User: An antibody Fv meets three kinds of surface on ThiS, the sulfur carrier protein from Pseudomonadota: greasy strand residues, acidic side chains beside them, and a glycine-rich tail that offers little except its backbone. What can one paratope do about all three? These are the sequences, numbered sequentially along each chain.

Target, ThiS: MSETLHVQLNGETRRLEPGATITALLEAERLAERRVAVEVNGEIVPRGRHAEHALRDGDKIEIVHALGGG
Starting Fv, VH and VL: VH: QVQLVQSGAEVKKPGSSVKVSCKASGGNFIKYIFSWVRQAPGQGLEWMGGIQPIFGAANYAQKFQGRVTITADESTSTAYMELSSLRSEDTAVYYCARDGLDIFKRSPDSGVYLGIWGQGTTVTVSS VL: QSALTQPASVSASPGQSITISCTGTSSDVGLLKHVSWYQQHPGKAPKLLIFDVSKRASGVSHRFSGSKSGNTASLTISGLQAEDEADYYCASESKKQWLVFGTGTKVTVL

Co-folded model of the target and the binder:
């Protein structure tokens, strides 16, 4: 029986539903249409793997945007 | 021990192109921003452009827009700068440089700064 | 076109302090938000001294300090030494470019 997940997103605590994927997190953060890079526990998760990557309790997630024109 | 090792000196004729390589070692290439900076003899530093390899996204200085192309090859940990339609005033030392901070450790408002520099590549354009 | 103007040269005797200014144009909103400073000895690649206005790069002497006020950033070198004789460049972003270098300053130790 899965319980609510507690993760760190860019250094802030966030609660997620059991089974939440990176894609679901990006949608919840309104980043689904943005060029972003995602790192989970120090490892890059490529964009093509976001939909299948299930997040786990205690994960440390960093999301960054592409740098703009300046 | 992060190192940026650039390709060797080139002598080129006006109207041709040059492509300079910058191989990064000792770091996680995909996570860093890379820039190209040139310096003509007796002149100051000019930022030409840069790239975020993880996004394949480049930004170019207005002066070089249309003549410069900056690319990255993750499989070889190598950044490239190609300058076309060379003129004598393009004679310079061309440096690659890496941002000092992993993109995942940057704040949303972090700026670009050049923490690690290659040894420079001399390009001479003469007839 | 450089948006960052520095004095062409500054000189002082050993042990003195110098300040190098780096002034952005007021029309370039966001200029000097992040300022970095570089030292270049003749024939060598530049070396990062300061980033984010005032943070020293690893291994850089505490004799180097950075600050800004309004549209002007400053690099201060205290306790000037012979090896500080070099060219110094500021850099910051513009509206369209991730980075723009200043015009450069030659520091002479008398």
């Amino acid at each position: 029986m899965s319980e609510t997940l507690h993760v760190q997103l860019n250094g802030e605590t966030r609660r997620l539903e059991p089974g939440a994927t990176i894609t679901a997190l990006l949608e919840a953060e309104r980043l689904a249409e943005r060029r972003v890079a995602v790192e989970v526990n120090g490892e890059i998760v490529p964009r093509g793997r976001h939909a299948e990557h299930a997040l786990r309790d205690g994960d440390k997630i960093e999301i960054v945007h592409a740098l703009g024109g300046g | 021990q992060v190192q940026l090792v650039q390709s060797g000196a080139e002598v080129k004729k006006p109207g041709s192109s040059v492509k300079v390589s910058c191989k990064a070692s000792g770091g996680n290439f995909i996570k860093y921003i890379f820039s190209w900076v040139r310096q003509a003899p007796g002149q100051g530093l000019e930022w030409m452009g840069g790239i975020q390899p993880i996004f394949g996204a480049a930004n170019y200085a207005q002066k070089f827009q249309g003549r410069v192309t900056i690319t990255a090859d993750e499989s070889t940990s190598t950044a490239y700068m190609e300058l076309s339609s060379l003129r004598s005033e393009d004679t310079a030392v061309y440096y690659c440089a890496r941002d000092g901070l992993d993109i995942f450790k940057r704040s949303p408002d972090s700026g670009v700064y050049l923490g690690i520099w290659g040894q420079g590549t001399t390009v001479t354009v003469s007839s | 076109q450089s948006a960052l103007t520095q004095p062409a040269s500054v000189s002082a005797s050993p042990g003195q302090s110098i300040t190098i200014s780096c002034t952005g144009t007021s029309s370039d909103v966001g200029l000097l938000k992040h300022v970095s400073w570089y030292q270049q000895h003749p024939g060598k690649a530049p070396k990062l001294l300061i980033f984010d206005v005032s943070k020293r790069a690893s291994g850089v002497s505490h004799r180097f300090s950075g600050s800004k006020s309004g549209n002007t950033a400053s690099l201060t070198i205290s306790g000037l030494q012979a090896e500080d004789e070099a060219d110094y460049y500021c850099a910051s972003e513009s509206k369209k470019q991730w980075l723009v270098f200043g015009t450069g300053t030659k520091v002479t130790v008398l």

Advisor: Each surface asks for different chemistry. On the target, Val36, Ala37, Val64 and Leu67 call for nonpolar contact, Glu39 and Glu62 for positive charge, and Gly68 to Gly70 for hydrogen bonds to the backbone. Everything said here about binding comes from computed structures and computed comparisons, not from measurements. The starting Fv is the first template, and each variant is judged against the template of its moment.

User: I'd like to know whether the variant with VH Q52M, VH F55H and VL W98F should be considered a downgrade from the template.

Advisor: Yes, a downgrade, and a large one by prediction; the template stays. In CDR-H2, Gln52 hydrogen-bonds through its side chain to the backbone of Leu67, and Phe55 covers Arg35 to Ala37, His65 and Ala66. In CDR-L3, Trp98 packs on Leu67 and Gly69 and bonds to the backbone of Gly68. The model finds no trustworthy placement for the variant, so its new contacts can't be read. A likely factor is that Met52 and Phe98 have no side-chain group suited to replacing those hydrogen bonds, but the three mutations can't be separated.

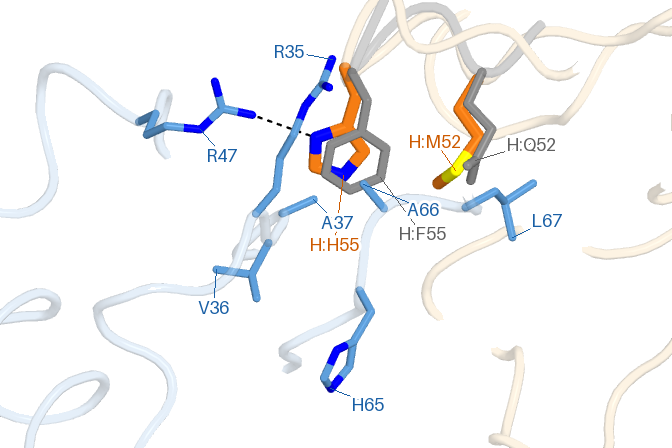
VH F55H and Q52M near target residues Arg35, Val36, Ala37, Arg47, His65, Ala66 and Leu67, with the old side chains gray, the new ones orange and the target blue. These views use one predicted model apiece and draw its polar contacts as dashes; the text follows the consensus of the predictions, so the two can differ.

User: True or false: VH F104L with VL W98E strengthens predicted binding to ThiS.

Advisor: False; predicted binding gets much weaker, and the template is unchanged. Phe104, in CDR-H3, lies across Ala37, Val38, Glu39, Ile44, Glu62 and Val64, while Trp98 holds Leu67, Gly69 and the Gly68 backbone. Again no reliable pose emerges. Glu98 swaps a broad aromatic surface for a charged group, which probably suits Leu67 poorly. Leu104 is still greasy but smaller, and its share of the loss is unknown.

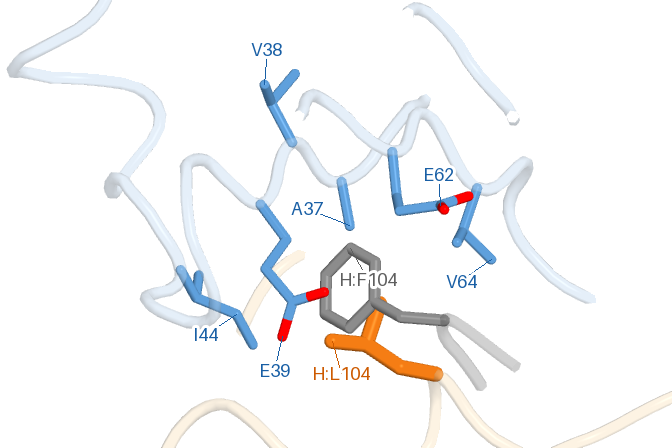
VH F104L near target residues Ala37, Val38, Glu39, Ile44, Glu62 and Val64.

User: Could you give me your verdict on VH A57I with VH K105P: a help, a hindrance, or neither for predicted binding?

Advisor: A help, by prediction, and this variant becomes the template. In CDR-H2, Ala57 only grazes Arg35, whereas Ile57 packs on Leu67 and Gly70. In CDR-H3, Lys105 has no lasting contact, whereas Pro105 rests on Asn10 and Gly11. Elsewhere, VH Lys31 adds a salt bridge to Glu62, and VH Asn28 hydrogen-bonds to Glu39. VH Gln52 loses its packing on Ala66 and Leu67. The added nonpolar surface plausibly helps, though neither mutation can claim the gain alone.

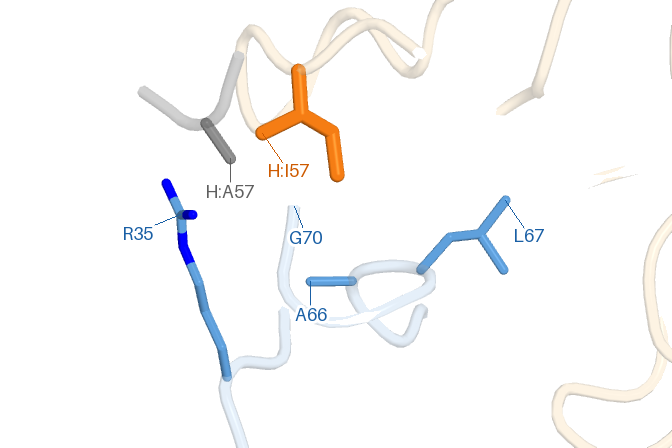
VH A57I near target residues Arg35, Ala66, Leu67 and Gly70.

User: Should the variant with VL G30R, E93R and Q97S be considered a downgrade from the new template?

Advisor: No, an upgrade in the predictions, and all three mutations are carried forward. In the template none of these residues has a steady target contact. Arg93, in CDR-L3, now hydrogen-bonds through its side chain to the backbones of Gly68 and Gly69. Ser97 merely brushes Gly70, and Arg30, in CDR-L1, touches nothing steadily. VH Pro105 also trades its Asn10 and Gly11 packing for a backbone-to-backbone hydrogen bond with His65. My inference is that a long, polar arginine suits a stretch whose glycines offer only backbone, but the variant doesn't isolate E93R.

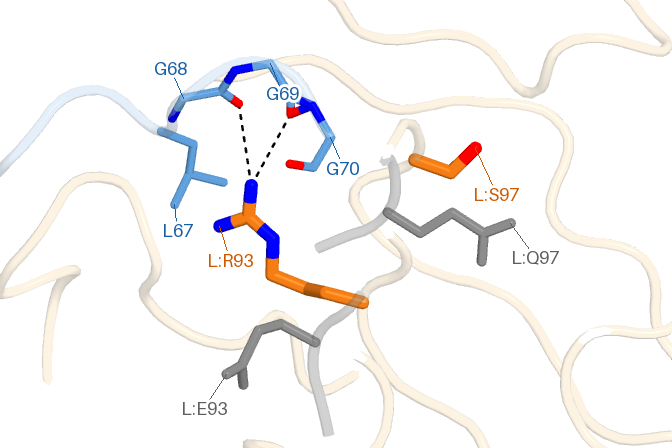
VL E93R and Q97S near target residues Leu67, Gly68, Gly69 and Gly70.

User: True or false: VH N59D with VH P108S strengthens predicted binding.

Advisor: False; predicted binding is essentially unchanged, so the template stays. Asn59, in CDR-H2, skims Gly69 and Gly70, and Asp59 skims only Gly70. Pro108, in CDR-H3, makes a backbone-to-backbone hydrogen bond with Gly68, and Ser108 keeps it. That probably explains the tolerance: the contact at 108 belongs to the backbone, not the side chain.

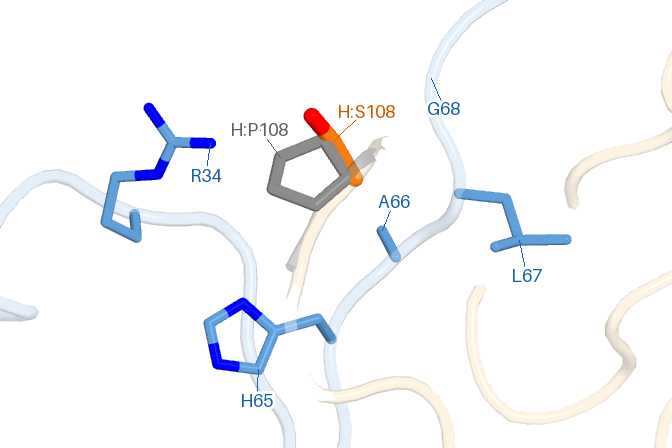
VH P108S near target residues Arg34, His65, Ala66, Leu67 and Gly68.

User: What is your verdict on VH P105L, R106G and S107A, three neighbors in CDR-H3: a help, a hindrance, or neither?

Advisor: A hindrance, and a large one in the predictions; the template stays. Pro105 bonds backbone to backbone with His65 and packs on His65 and Leu67. Arg106 packs on Asn10, reaches its backbone with the side chain, and uses its own backbone to bond to His65. Ser107 contributes only glancing contact. In the variant all three lose steady contact with the target, and the new packing by Lys31, Gln52 and Ile103 of VH doesn't compensate. Gly106 has no side chain with which to hold Asn10, a probable part of the loss, but the mutations came together.

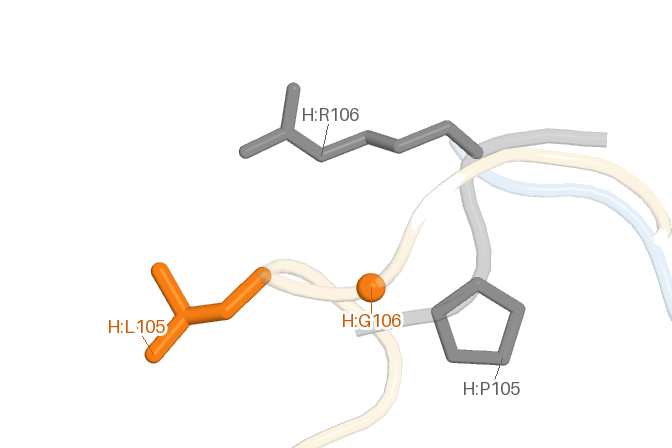
VH P105L and R106G, with the old binder laid onto the new pose and no target residue close enough to be drawn.

User: Is the variant with VH S110T and VL S97F a downgrade from the template?

Advisor: No, essentially a lateral move by prediction, and the template stays. In CDR-H3, Ser110 just touches Leu67, and so does Thr110. In CDR-L3, Ser97 has a faint contact with Gly70 that Phe97 loses. Both positions sit at the margin of the interface, so there was probably little to lose. The larger aromatic ring at 97 finds no steady partner.

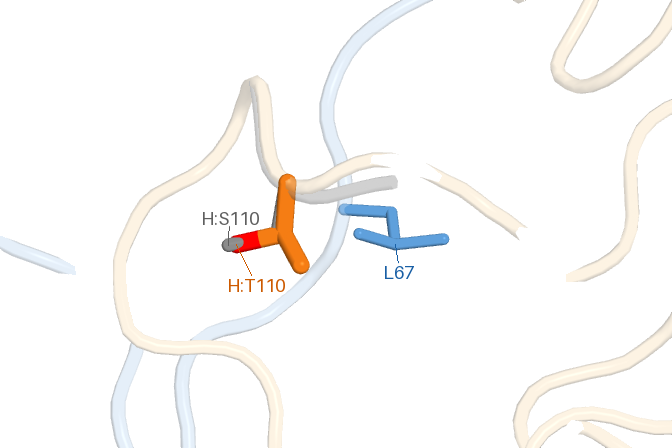
VH S110T near target residue Leu67.

User: True or false: VH I57S with VL S97Y strengthens predicted binding.

Advisor: False; predicted binding is about the same, and the template is kept. Ile57 packs on Ala66, while Ser57 makes no steady contact. Tyr97 likewise gives up the slight touch on Gly70. Losing a greasy contact at 57 without visible cost suggests that this packing adds little in the current pose, unless Tyr97 offsets it in some way the contacts don't show.

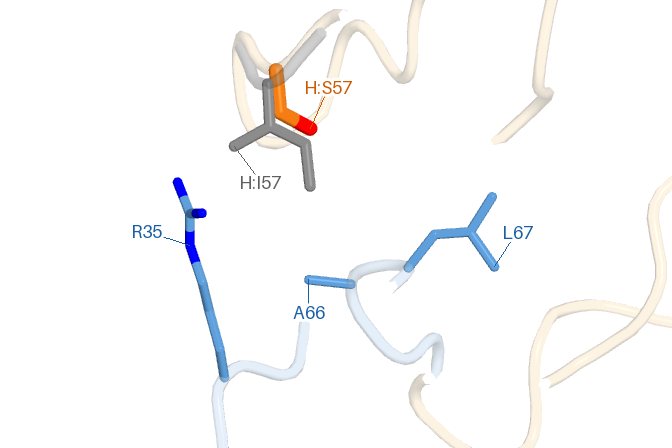
VH I57S near target residues Arg35, Ala66 and Leu67.

User: And VH F55W with VH I57T: a help, a hindrance, or neither for predicted binding?

Advisor: A hindrance, with a large predicted loss; the template stays. Phe55 packs along Arg35, Val36, Ala37, Val64, His65 and Ala66, and its backbone hydrogen-bonds to Arg35. Trp55 keeps Arg35 to Ala37 and Ala66 but loses Val64, His65 and that hydrogen bond. Thr57 only grazes Arg35. VH Arg106 also leaves Asn10 for a salt bridge with Glu62. Since Ser57 was tolerated in another pair, suspicion falls on Trp55, perhaps because it is too bulky here, though this pair doesn't prove it.

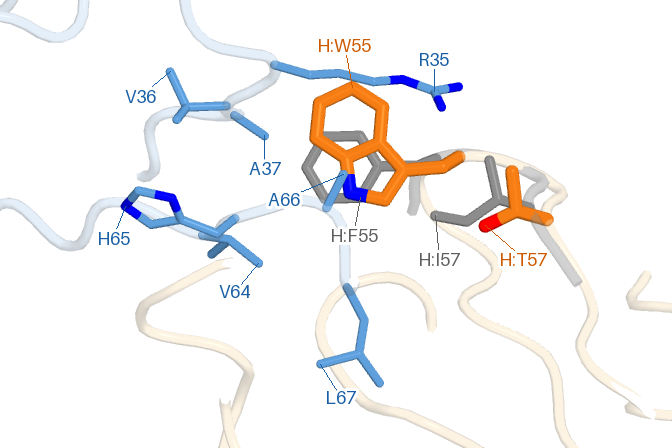
VH F55W and I57T near target residues Arg35, Val36, Ala37, Val64, His65, Ala66 and Leu67.

User: Should VH F104Y with VH S110N be considered a downgrade?

Advisor: No, essentially a lateral move in the predictions, with no change of template. Phe104 now packs only on Val64. Tyr104 keeps that contact and adds Glu62, while Asn110 touches Leu67 as lightly as Ser110 does. Tyrosine is still aromatic, which may be why Val64 stays covered, but the extra contact with Glu62 brings no visible gain.

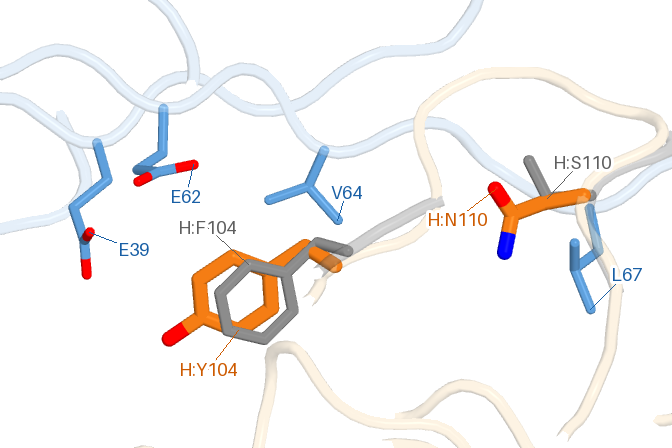
VH F104Y and S110N near target residues Glu39, Glu62, Val64 and Leu67.

User: True or false: VH I30V with VL S97D strengthens predicted binding.

Advisor: False; the predicted binding hardly moves, and the template stays. Ile30, in CDR-H1, has a marginal contact with Ile44 that the smaller Val30 loses. Asp97 loses the faint touch on Gly70. Neither original contact was substantial, which probably explains the indifference, even to a negative charge at VL 97.

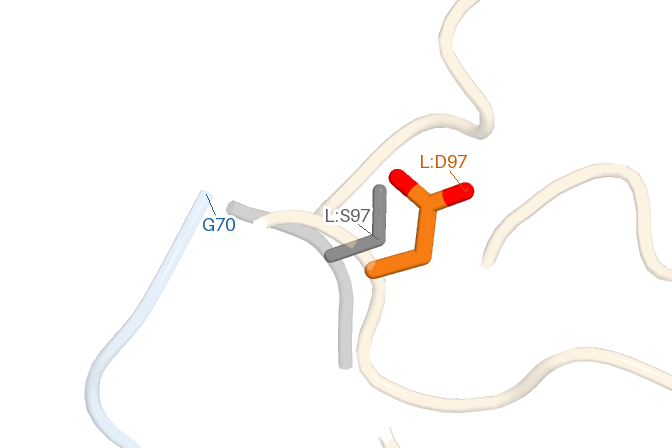
VL S97D near target residue Gly70.

User: Your verdict on VH N28T with VH F104V: a help, a hindrance, or neither?

Advisor: A help, by prediction, and both mutations enter the template. Asn28, in CDR-H1, grazes Glu39, and Thr28 doesn't. Val104 packs on Val64, just as Phe104 did. These contacts don't explain the improvement: one is lost, one is kept, and none is gained. What they do show is that a smaller nonpolar side chain at 104 can still cover Val64.

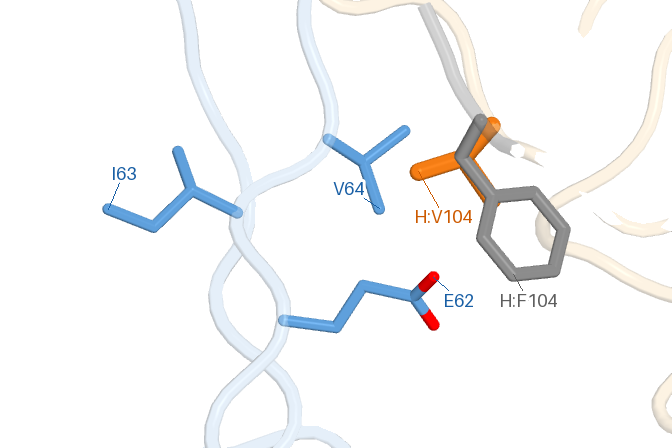
VH F104V near target residues Glu62, Ile63 and Val64.

User: Is the variant with VH I33L and VL K95E a downgrade from this template?

Advisor: No, another lateral move as predicted, so the template stays. Ile33, in CDR-H1, packs on Leu67, and Leu33, of similar size and greasiness, does the same. In CDR-L3, Lys95 barely meets Gly70, whereas Glu95 forms a backbone-to-backbone hydrogen bond with it. VH Gln52 also gains packing on Ala66 and Leu67, and VL Arg30 bonds to the Gly70 backbone. The contacts don't explain why these additions earn nothing.

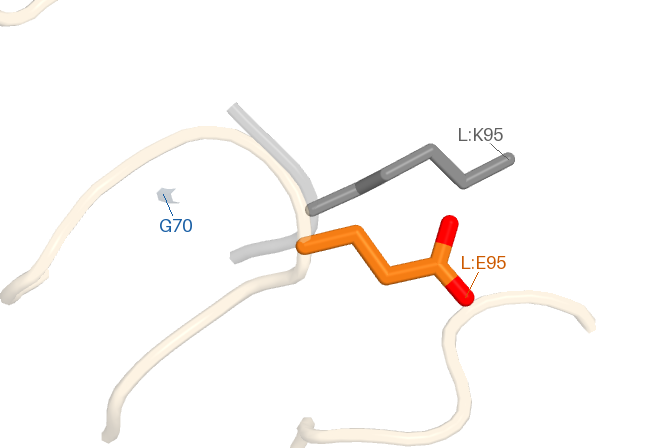
VL K95E near target residue Gly70.

User: True or false: VH F55G, S107W and P108I together strengthen predicted binding.

Advisor: False; predicted binding gets far weaker, and the template stays. Phe55 is the broad contact over Arg35 to Ala37 and Val64 to Ala66, Ser107 touches His65 to Leu67 lightly, and Pro108 holds Gly68 through its backbone. The model can't place this variant with confidence. Gly55 has no side chain to cover that nonpolar patch, a likely contributor, but Trp107 and Ile108 may also do harm.

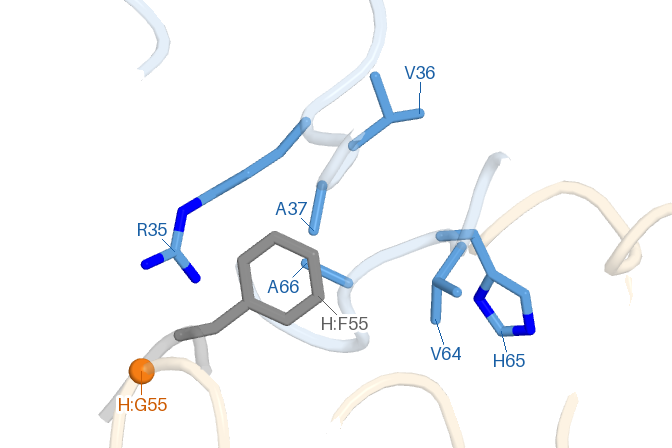
VH F55G near target residues Arg35, Val36, Ala37, Val64, His65 and Ala66.

User: What about VH I33Y with VH Q52N: a help, a hindrance, or neither for predicted binding?

Advisor: A hindrance, again a large one by prediction, and the template stays. Tyr33 still packs on Leu67. Gln52's side chain hydrogen-bonds to the backbones of His65 and Leu67, but Asn52 only skims them. The pose shifts too: Phe55 loses its backbone bond to Arg35, and Pro105 loses both its bond to His65 and its packing on Leu67. Asparagine's shorter side chain may fall short, though the bulkier Tyr33 could equally have moved the pose.

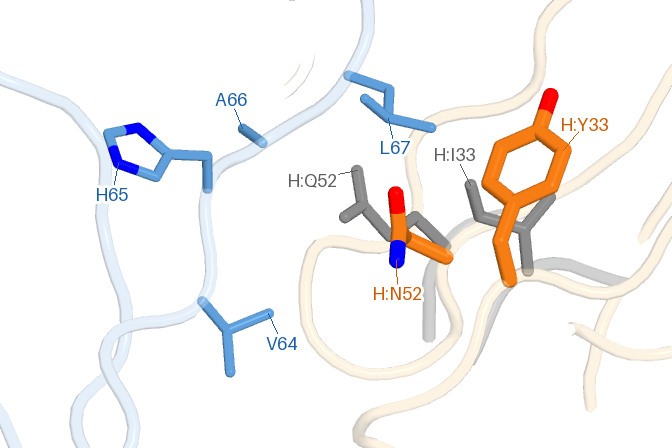
VH Q52N and I33Y near target residues Val64, His65, Ala66 and Leu67.

User: Should VL H34Y with VL K95E be considered a downgrade?

Advisor: No, essentially a lateral move in the predictions; the template is unchanged. His34, in CDR-L1, has no steady target contact, and neither does Tyr34. Glu95 loses Lys95's light touch on Gly70 and this time forms no hydrogen bond there. With so little contact at stake, a flat result is unsurprising.

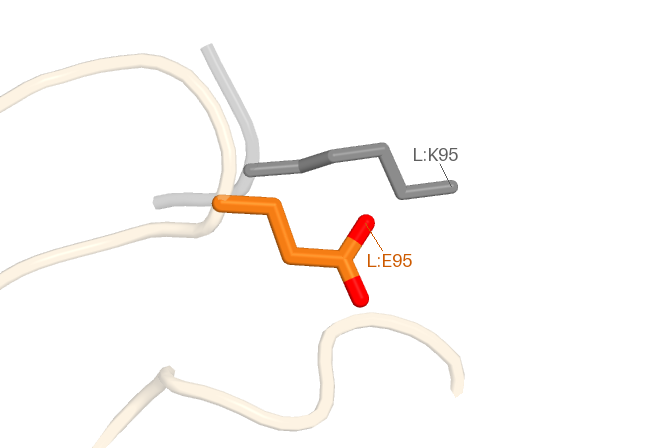
VL K95E, with no target residue close enough to be drawn.

User: Which design stands at the end, and what does ThiS want from a binder?

Advisor: The overall best is the template carrying VH N28T, A57I, F104V and K105P with VL G30R, E93R and Q97S. It is predicted to bind far better than the starting Fv, with moderate confidence in its interface.

Final Fv, VH and VL: VH: QVQLVQSGAEVKKPGSSVKVSCKASGGTFIKYIFSWVRQAPGQGLEWMGGIQPIFGIANYAQKFQGRVTITADESTSTAYMELSSLRSEDTAVYYCARDGLDIVPRSPDSGVYLGIWGQGTTVTVSS VL: QSALTQPASVSASPGQSITISCTGTSSDVRLLKHVSWYQQHPGKAPKLLIFDVSKRASGVSHRFSGSKSGNTASLTISGLQAEDEADYYCASRSKKSWLVFGTGTKVTVL

The predictions favor Phe at VH 55, set against Val36, Ala37 and Val64. His, Trp and Gly there all appear in variants that fare far worse, always with companions. They favor Gln at VH 52, whose side chain holds the His65 and Leu67 backbones; Met and Asn appear only in large losses. Trp at VL 98, on Leu67 and Gly68, looks equally worth keeping, since the variants with Phe or Glu fail badly, though neither was tried alone.

Lys31 of VH, never varied, answers Glu39 and Glu62 with positive charge. In CDR-H3, the stretch from Pro105 to Pro108 runs along Asn10, His65 and Gly68, largely through backbone bonds. Ser at 108 is tolerated, but changing 105 to 107 together is costly. At VH 104 a nonpolar side chain covers Val64; Val is in the best design, and Tyr is neutral. Arg at VL 93 suits the glycine backbone.

VH 57 and VL 95 and 97 tolerate varied chemistry, so the predictions give little reason to expect much from them. What they advise against is trimming or enlarging Phe55, shortening Gln52, or replacing Trp98, with the caution that none of these was isolated.

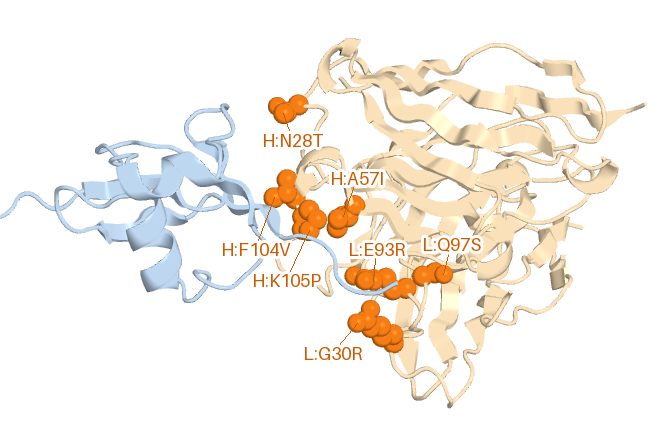
The whole final complex, with the target pale blue, the binder pale orange, and the side chains that differ from the start shown as orange spheres.